Substitutions in a nanobody against a Deinococcus DUF4115 protein

The target is a DUF4115 domain-containing protein from Deinococcus.

Target sequence: MTIRFAGQSWVRVTDREGQVLYEGVPPVGSVVKYPPGVSVRAGNAGAVQVRVGGGPEQAMGGAGQVVTRQY

Starting nanobody, numbered sequentially along the chain: QVQLVESVGGLVQPGDSLRLSCAASGPGFDSYVIAWFRQVPGKEREFVSHIDNLLIEVYADSVEGRFTISRDSAKRTVYLQMNTLAPEDTAAYYCAAGKRTRGLLTRPSDYDSWGQGTLVTVSS

Modelled complex:
């Protein structure tokens, strides 16, 4: 799965084993590829764009919304 | 201290592909994040991509979808596959090594060791 940080958001990414892969406010315009099965928490879900497999890129949620998703 | 050697770059035409390699020697390769940066004269070094020891890939938005980073632990080498090259990709490309942190490691100051750089020129 691929995450594009299109705007500022605090995020925490955790793998299936509970290891924190990233936590903080990523630079706007960075793109990260994570293995399947990660959990993502975003403080500004509208700024965090996610693409799963060959599917469309979608925001995690609305602007300013705090969202946690399992991917 | 890890030592890094980039492959020879080249002169290519717009739309061409080129693959760079960064060979690492010395202790600690398995714990490093290996990155590519590029620099156009008169500008600061720009983050391109990195890959850590967990194979997590990070890209600048400007190269995502065109460039692919990969890591071969057996050969202690990181590759940058650059597809659909354009004149704006012309730069000196540097590989760098740093310790993994919780940050994304997109700044030159995040890295401890640097290669000498290799020139990639895309004709205009």
């Amino acid at each position: 799965m691929t995450i594009r940080f299109a705007g500022q958001s605090w995020v925490r990414v955790t793998d299936r084993e509970g290891q924190v892969l990233y936590e903080g406010v990523p630079p706007v315009g960075s793109v990260v590829k994570y293995p399947p099965g990660v959990s993502v928490r975003a403080g500004n879900a509208g700024a965090v764009q996610v693409r799963v497999g060959g599917g469309p890129e979608q925001a995690m949620g609305g602007a300013g919304q705090v969202v946690t998703r399992q991917y | 201290q890890v030592q890094l050697v980039e492959s020879v770059g080249g002169l290519v035409q717009p739309g061409d592909s080129l693959r760079l390699s960064c060979a690492a020697s010395g202790p600690g390769f398995d714990s490093y994040v290996i990155a590519w940066f590029r620099q156009v004269p008169g500008k600061e070094r720009e983050f391109v991509s990195h890959i850590d020891n967990l194979l997590i890939e990070v890209y600048a938005d400007s190269v995502e979808g065109r460039f692919t980073i990969s890591r071969d632990s057996a050969k202690r080498t990181v590759y940058l596959q650059m597809n659909t090259l354009a004149p704006e990709d012309t730069a000196a490309y540097y590989c760098a090594a740093g310790k993994r942190t919780r940050g994304l490691l997109t700044r030159p100051s995040d890295y401890d060791s640097w290669g000498q750089g290799t020139l990639v020129t895309v004709s205009s």

Every structure and every verdict on binding here comes from computational prediction, with nothing measured.

We begin with I56T, which comes out far behind the starting design in the prediction. The binder's Ile56, in CDR2, rests against the target's Tyr34 and Pro35, whereas the threonine mutant cannot be placed reliably. A smaller, polar side chain probably suits that nonpolar surface poorly.

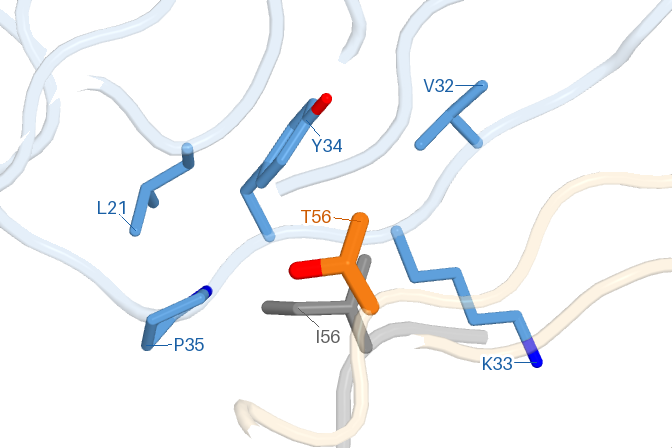
I56T near the target's Tyr34 and Pro35, with the old side chain gray, the new one orange and target residues blue. These views use one predicted model apiece and draw its polar contacts as dashes; some don't hold up in repeat predictions, and the text doesn't count them.

L104F is expected to enhance affinity. In CDR3, Leu104 lies against the target's Tyr22, Pro26, Pro27 and Val32. Phenylalanine keeps the tyrosine and prolines, though not Val32, and the binder's Arg102 gains a backbone hydrogen bond with the target's Glu23. Aromatic rings stack well against tyrosine and proline, which may explain the gain. This mutant becomes the running best.

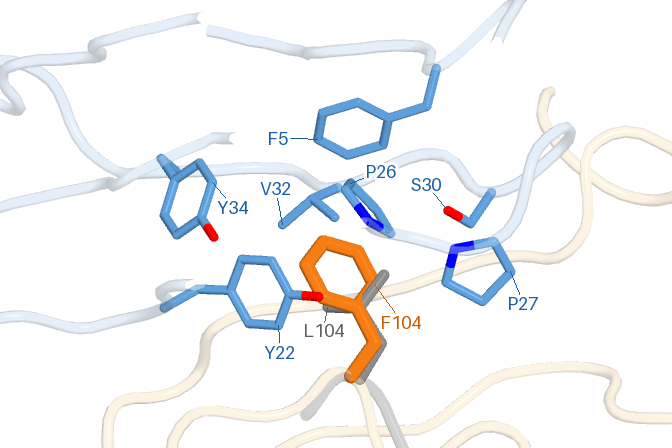
L104F among the target's Tyr22, Pro26, Pro27 and Val32.

S31T/R102I/D112E comes out ahead in the prediction. Binder positions 31, in CDR1, and 112, in CDR3, have no lasting contact before or after. In CDR3, Ile102 keeps the arginine's packing on the target's Val20 and its backbone bond with Glu23, but gives up the salt bridge to that glutamate. The binder's Phe104 also leaves the target's Pro27. These losses do not explain a gain, and we cannot credit any one substitution. All three are carried forward.

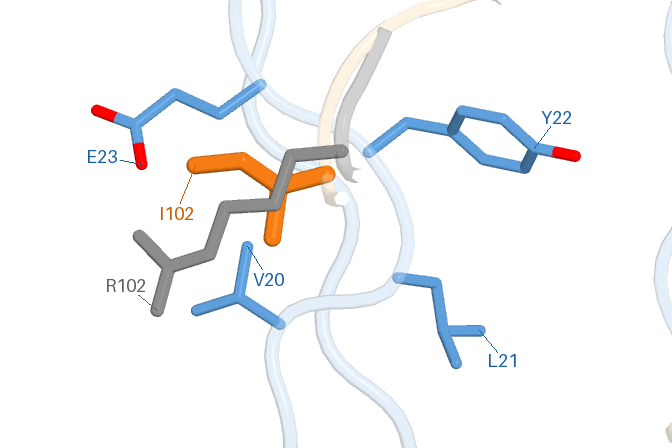
R102I beside the target's Val20 and Glu23.

With R100P, we expect greatly reduced affinity. The binder's Arg100, in CDR3, packs against the target's Leu21 and hydrogen-bonds to its backbone; proline does neither. The binder's Ile102 also loses the target's Val20 and Glu23, and contacts gained elsewhere apparently fail to compensate. In this setting, the arginine may help hold the loop in place.

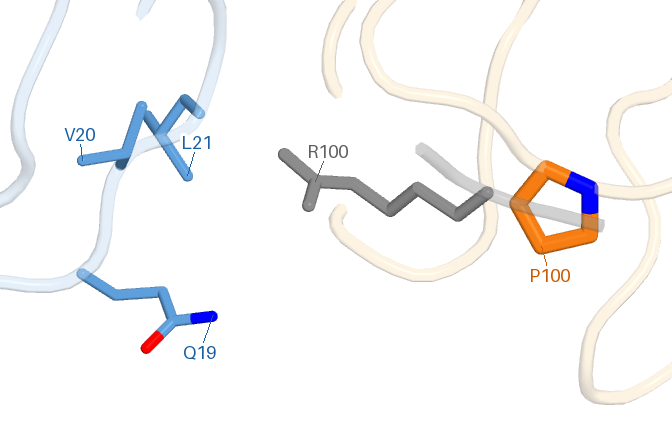
R100P near the target's Val20 and Leu21.

R100L falls far behind the running best in the prediction. Leucine could offer nonpolar packing, but its side chain cannot donate a hydrogen bond to the backbone of the target's Leu21. The modelled complex is too uncertain to show what happens instead.

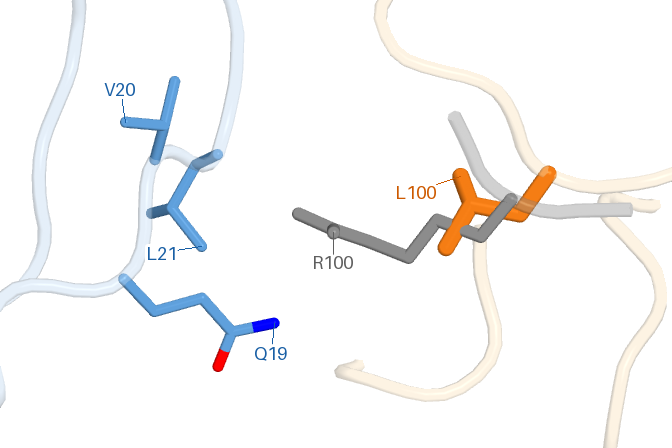
R100L with the target's Gln19, Val20 and Leu21.

For I56L, the expectation is a large reduction in affinity. In the running best, the binder's Ile56 meets the target's Leu21, Tyr22 and Tyr34; with leucine, no dependable binding arrangement emerges. These side chains are equally large and both hydrophobic, so isoleucine's branching close to the backbone seems to matter.

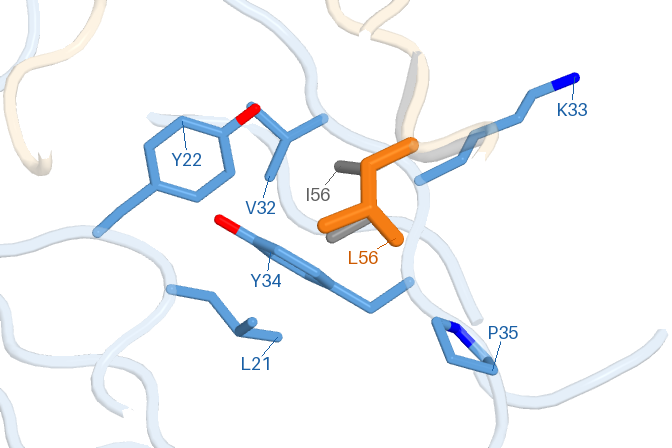
I56L near the target's Leu21, Tyr22 and Tyr34.

D52S/R100Y/F104D comes out far behind in the prediction. The binder's Asp52, in CDR2, only grazes the target's Tyr22, while Arg100 holds the target's Leu21 and Phe104 covers its Val11, Tyr22, Gly24, Val25 and Pro26. The mutant has no trustworthy placement. Putting charged aspartate on that largely nonpolar patch is plausibly costly, but the other substitutions may contribute.

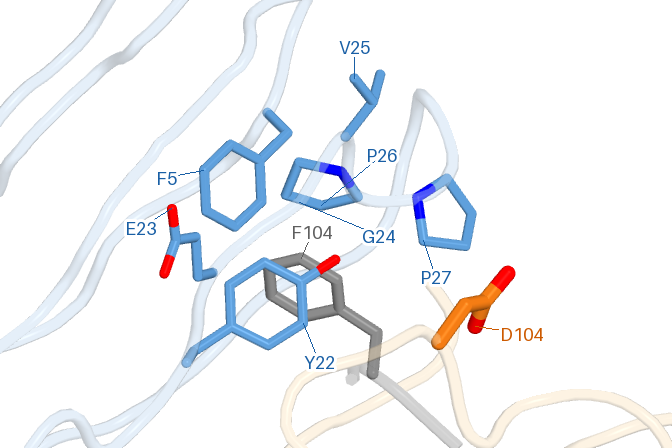
F104D beside the target's Tyr22, Gly24, Val25 and Pro26.

R100K/G103L/F104L, all in CDR3, is expected to reduce affinity sharply. Lys100 keeps the positive charge but loses the hold on the target's Leu21, merely brushing Gln19. Leu103, like the glycine, hardly reaches the target's Tyr22 and Glu23, and Leu104 returns to its starting contacts. The binder's Ile56 also loses the target's Leu21 and Tyr22. Undoing the favorable phenylalanine probably accounts for part of the drop.

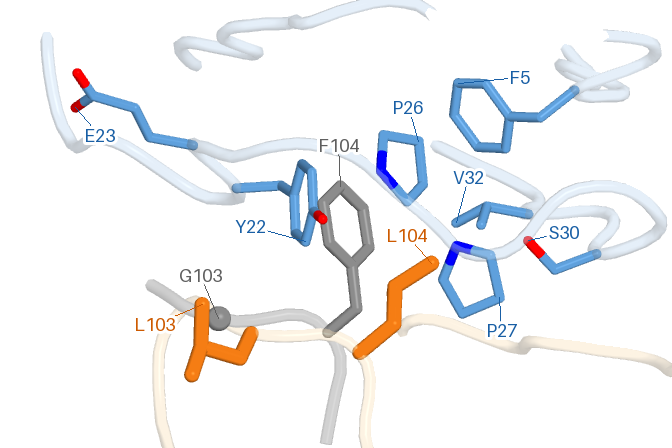
F104L and G103L with the target's Tyr22, Glu23, Pro26 and Pro27.

The prediction puts R100I far behind. Like leucine, isoleucine has no side-chain donor to replace the arginine's bond to the target's Leu21, and the mutant's position on the target is unresolved. Hydrophobic bulk does not appear to stand in for arginine in this loop.

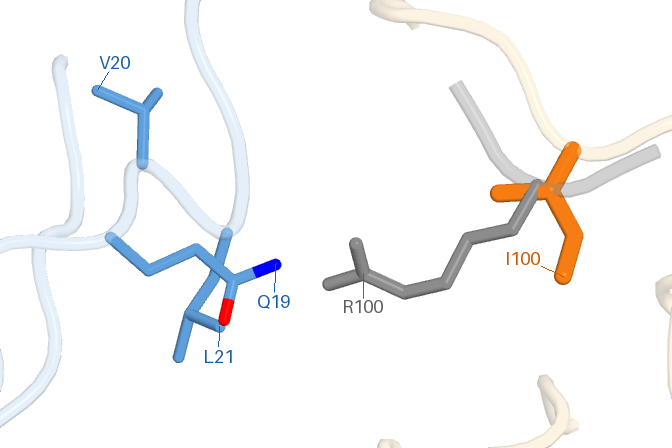
R100I near the target's Gln19, Val20 and Leu21.

V58H/T101V/F104M should, by the prediction, reduce affinity considerably. In CDR2, His58 keeps the valine's contact with the target's Val32 and adds packing and a hydrogen bond with Ser30. In CDR3, Val101 loses a faint touch on the target's Leu21, Met104 takes up the contacts leucine had, and Ile102 trades the target's Val20 and Glu23 for Tyr22. Losing the aromatic ring and shifting the loop may outweigh the new bond.

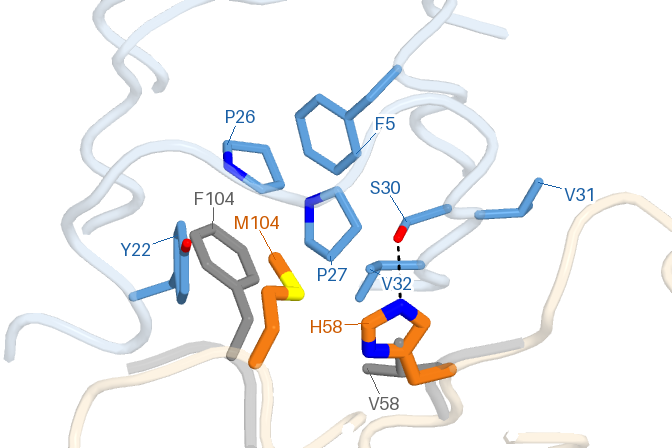
F104M and V58H with the target's Tyr22, Pro26, Ser30 and Val32.

Y59W/T101F/G103M lands far behind in the prediction. The binder's Tyr59, in CDR2, pairs its backbone with the target's Val31 and lays its side chain against Lys33, while Thr101 and Gly103 scarcely meet the target. All three substitutions add bulk, so crowding is possible, but the modelled complex is too unreliable to locate a clash.

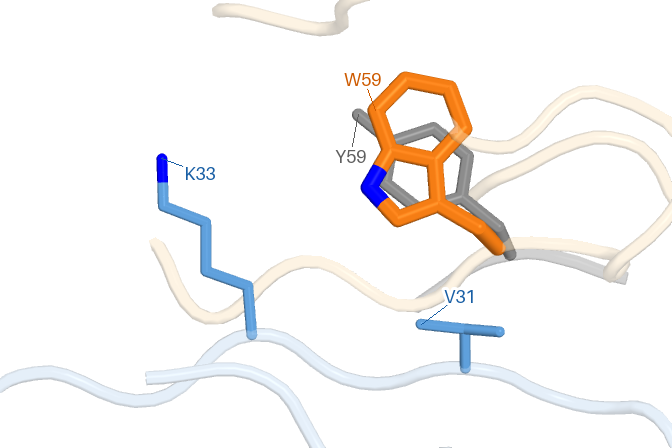
Y59W beside the target's Val31 and Lys33.

From L55G/R100P/S109E we expect much reduced affinity. Binder positions 55, in CDR2, and 109, in CDR3, make no persistent contact in either form. Pro100 lets go of the target's Leu21, and the binder's Ile56 and Ile102 lose packing around the target's Val20 to Tyr22. This resembles R100P alone, so the proline could suffice to explain it.

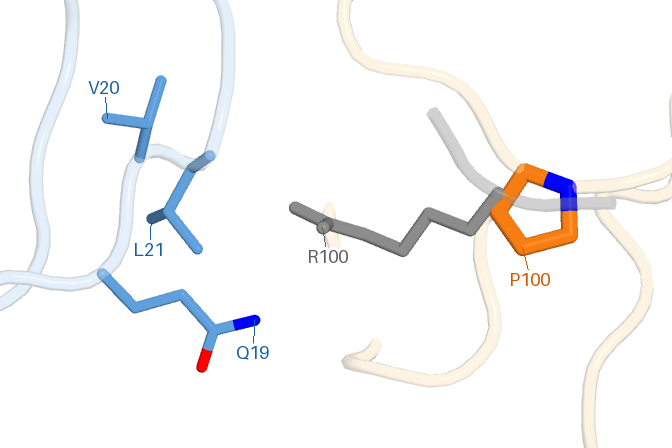
R100P with the target's Gln19, Val20 and Leu21.

I56V/Y59L/F104Y trails far behind the running best in the prediction. The binder's shorter Val56 retains only the target's Tyr34. Leu59 keeps the backbone bond to the target's Val31 but loses Lys33, and Tyr104 lies on the target's Tyr22, Pro26 and Pro27, away from Val11, Gly24 and Val25. Thinner packing is a likely cause, though we cannot apportion it.

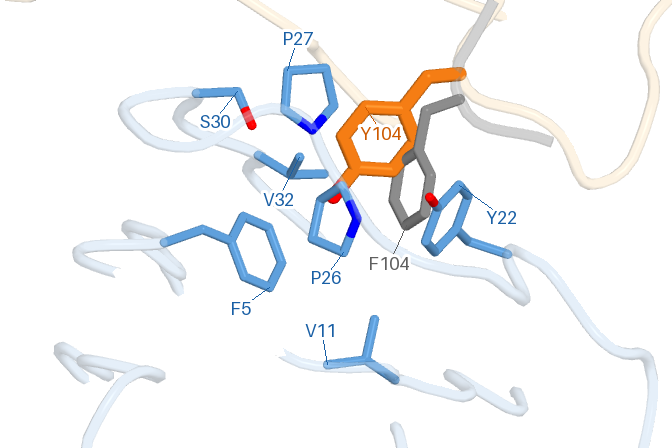
F104Y among the target's Val11, Tyr22, Pro26 and Pro27.

Y59F/R100S/G103E is expected to reduce affinity. The binder's Phe59 preserves the tyrosine's contacts with the target's Val31 and Lys33, so those do not need the hydroxyl. Glu103 now packs against the target's Tyr22, but the short Ser100 loses Leu21, and the binder's Ile56 and Ile102 shed nearby contacts. That suggests the cost arises mainly from the CDR3 substitutions.

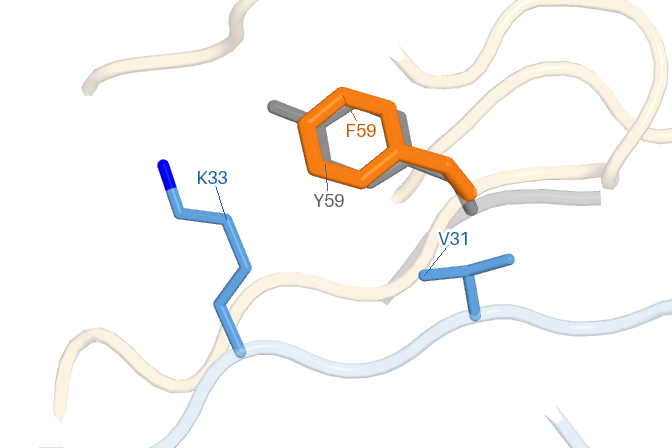
Y59F next to the target's Val31 and Lys33.

In the prediction, Y59M comes out far behind. The backbone bond with the target's Val31 survives, but the packing against Lys33 goes. Flexible methionine may be less able than tyrosine to stay against the hydrocarbon stem of that lysine.

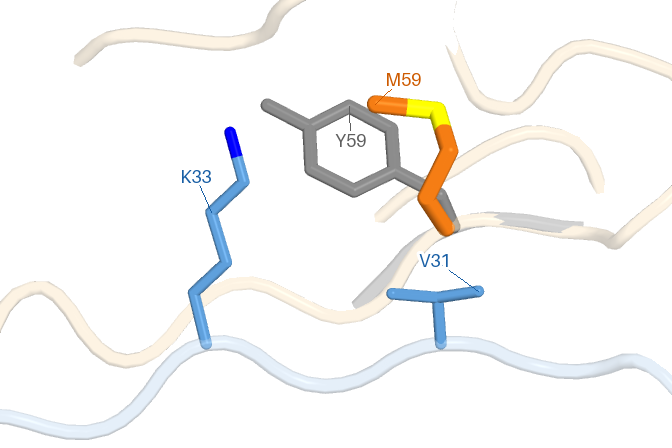
Y59M with the target's Val31 and Lys33.

V33T/K99P/R100P comes out far ahead in the prediction. Binder positions 33, in CDR1, and 99, in CDR3, have no stable target contact before or after. Pro100 still gives up the target's Leu21, and the binder's Ile56 and Ile102 lose packing nearby. In the framework, however, Asp61 gains packing and a salt bridge with the target's Arg4, and Glu64 bridges to the target's Arg51. That latter bridge also appeared with R100P alone, making Arg4 the more distinctive gain.

Since R100P alone was unfavorable, the benefit depends on one or both of its companions. Perhaps consecutive prolines stiffen CDR3 in a shape that seats the binder better, although Thr33 could also be responsible. This mutant is now the running best.

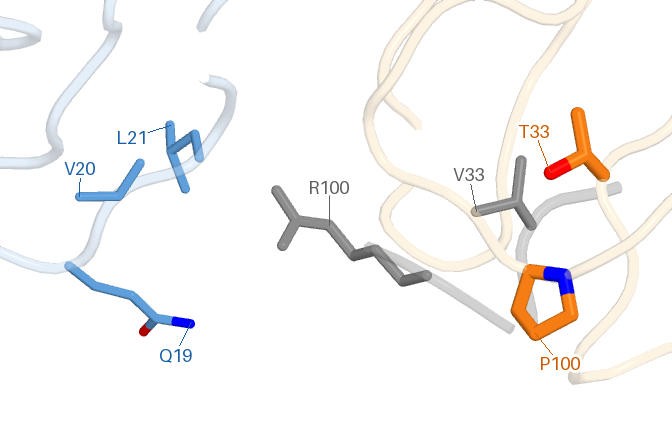
R100P and V33T, shown with the target's Gln19, Val20 and Leu21.

I102V/G103E/T106D is expected to reduce affinity substantially. In CDR3, Ile102 now packs on the target's Leu21 and Thr106 on its Pro27; valine and aspartate only skim those partners. Glu103, like the glycine, makes slight contact with the target's Tyr22. The binder's Asp61 also loses the target's Arg4. Looser CDR3 packing may disturb the whole interface, though no substitution is isolated.

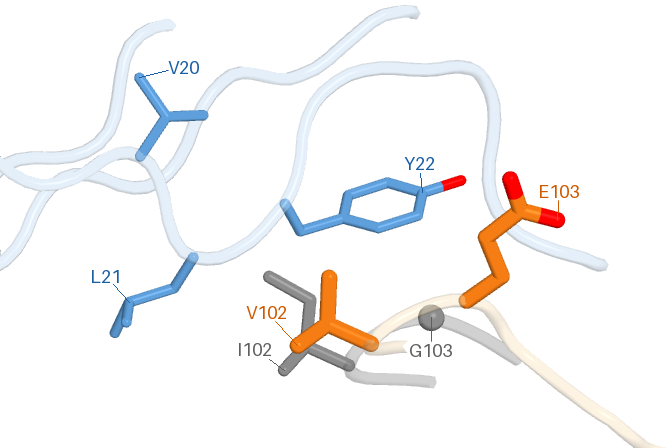
I102V and G103E near the target's Val20, Leu21 and Tyr22.

Y59L comes out about level with the running best in the prediction. This time the binder's Leu59 keeps both the backbone bond with the target's Val31 and the packing on Lys33, and the binder's Glu57 gains a salt bridge to that lysine. An aromatic ring thus seems dispensable here if the packing survives. With no clear gain, Tyr59 stays.

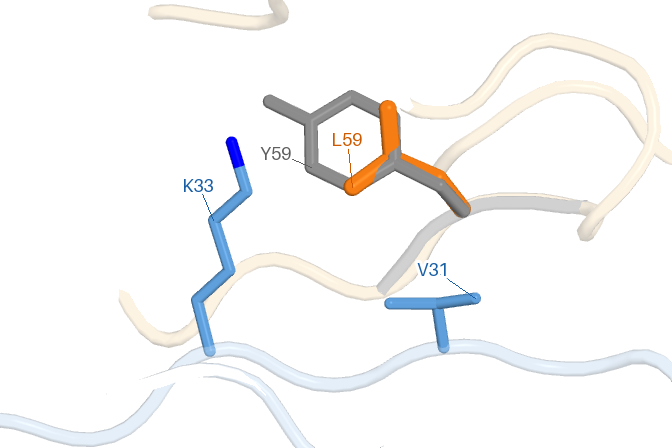
Y59L beside the target's Val31 and Lys33.

The overall best carries S31T/V33T/K99P/R100P/R102I/L104F/D112E. It is far ahead of the starting design in the prediction, with a confidently modelled interface.

Final sequence: QVQLVESVGGLVQPGDSLRLSCAASGPGFDTYTIAWFRQVPGKEREFVSHIDNLLIEVYADSVEGRFTISRDSAKRTVYLQMNTLAPEDTAAYYCAAGPPTIGFLTRPSDYESWGQGTLVTVSS

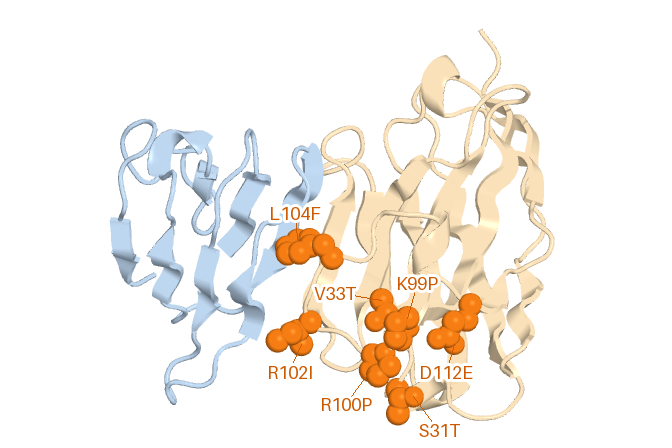
The final complex, with the target pale blue, the binder pale orange and side chains that differ from the start as orange spheres.

So what does this target want? The predictions favor a binder that runs alongside its strand, with the backbones of Glu57, Tyr59 and Asp61 bonding to the target's Lys33, Val31 and Gly29. Hydrophobic side chains support that pairing: Ile56 on the target's Tyr34, Val58 on its Val32, and tyrosine, or leucine in the final design, at 59 against its Lys33. Acidic framework residues at 61 and 64 complement the target's Arg4 and Arg51.

In CDR3, they favor phenylalanine at 104, which ends up among the target's Phe5, Tyr22, Pro26, Pro27, Ser30 and Val32, flanked by Ile102 on the target's Leu21 and Thr106 on its Pro27. They disfavor threonine or leucine at 56 and methionine at 59 and, less certainly because the substitutions came in groups, aspartate at 104 or 106. Replacing Arg100 on its own is disfavored in every case tried, yet proline there, together with Pro99 and Thr33, gives the best predicted binding.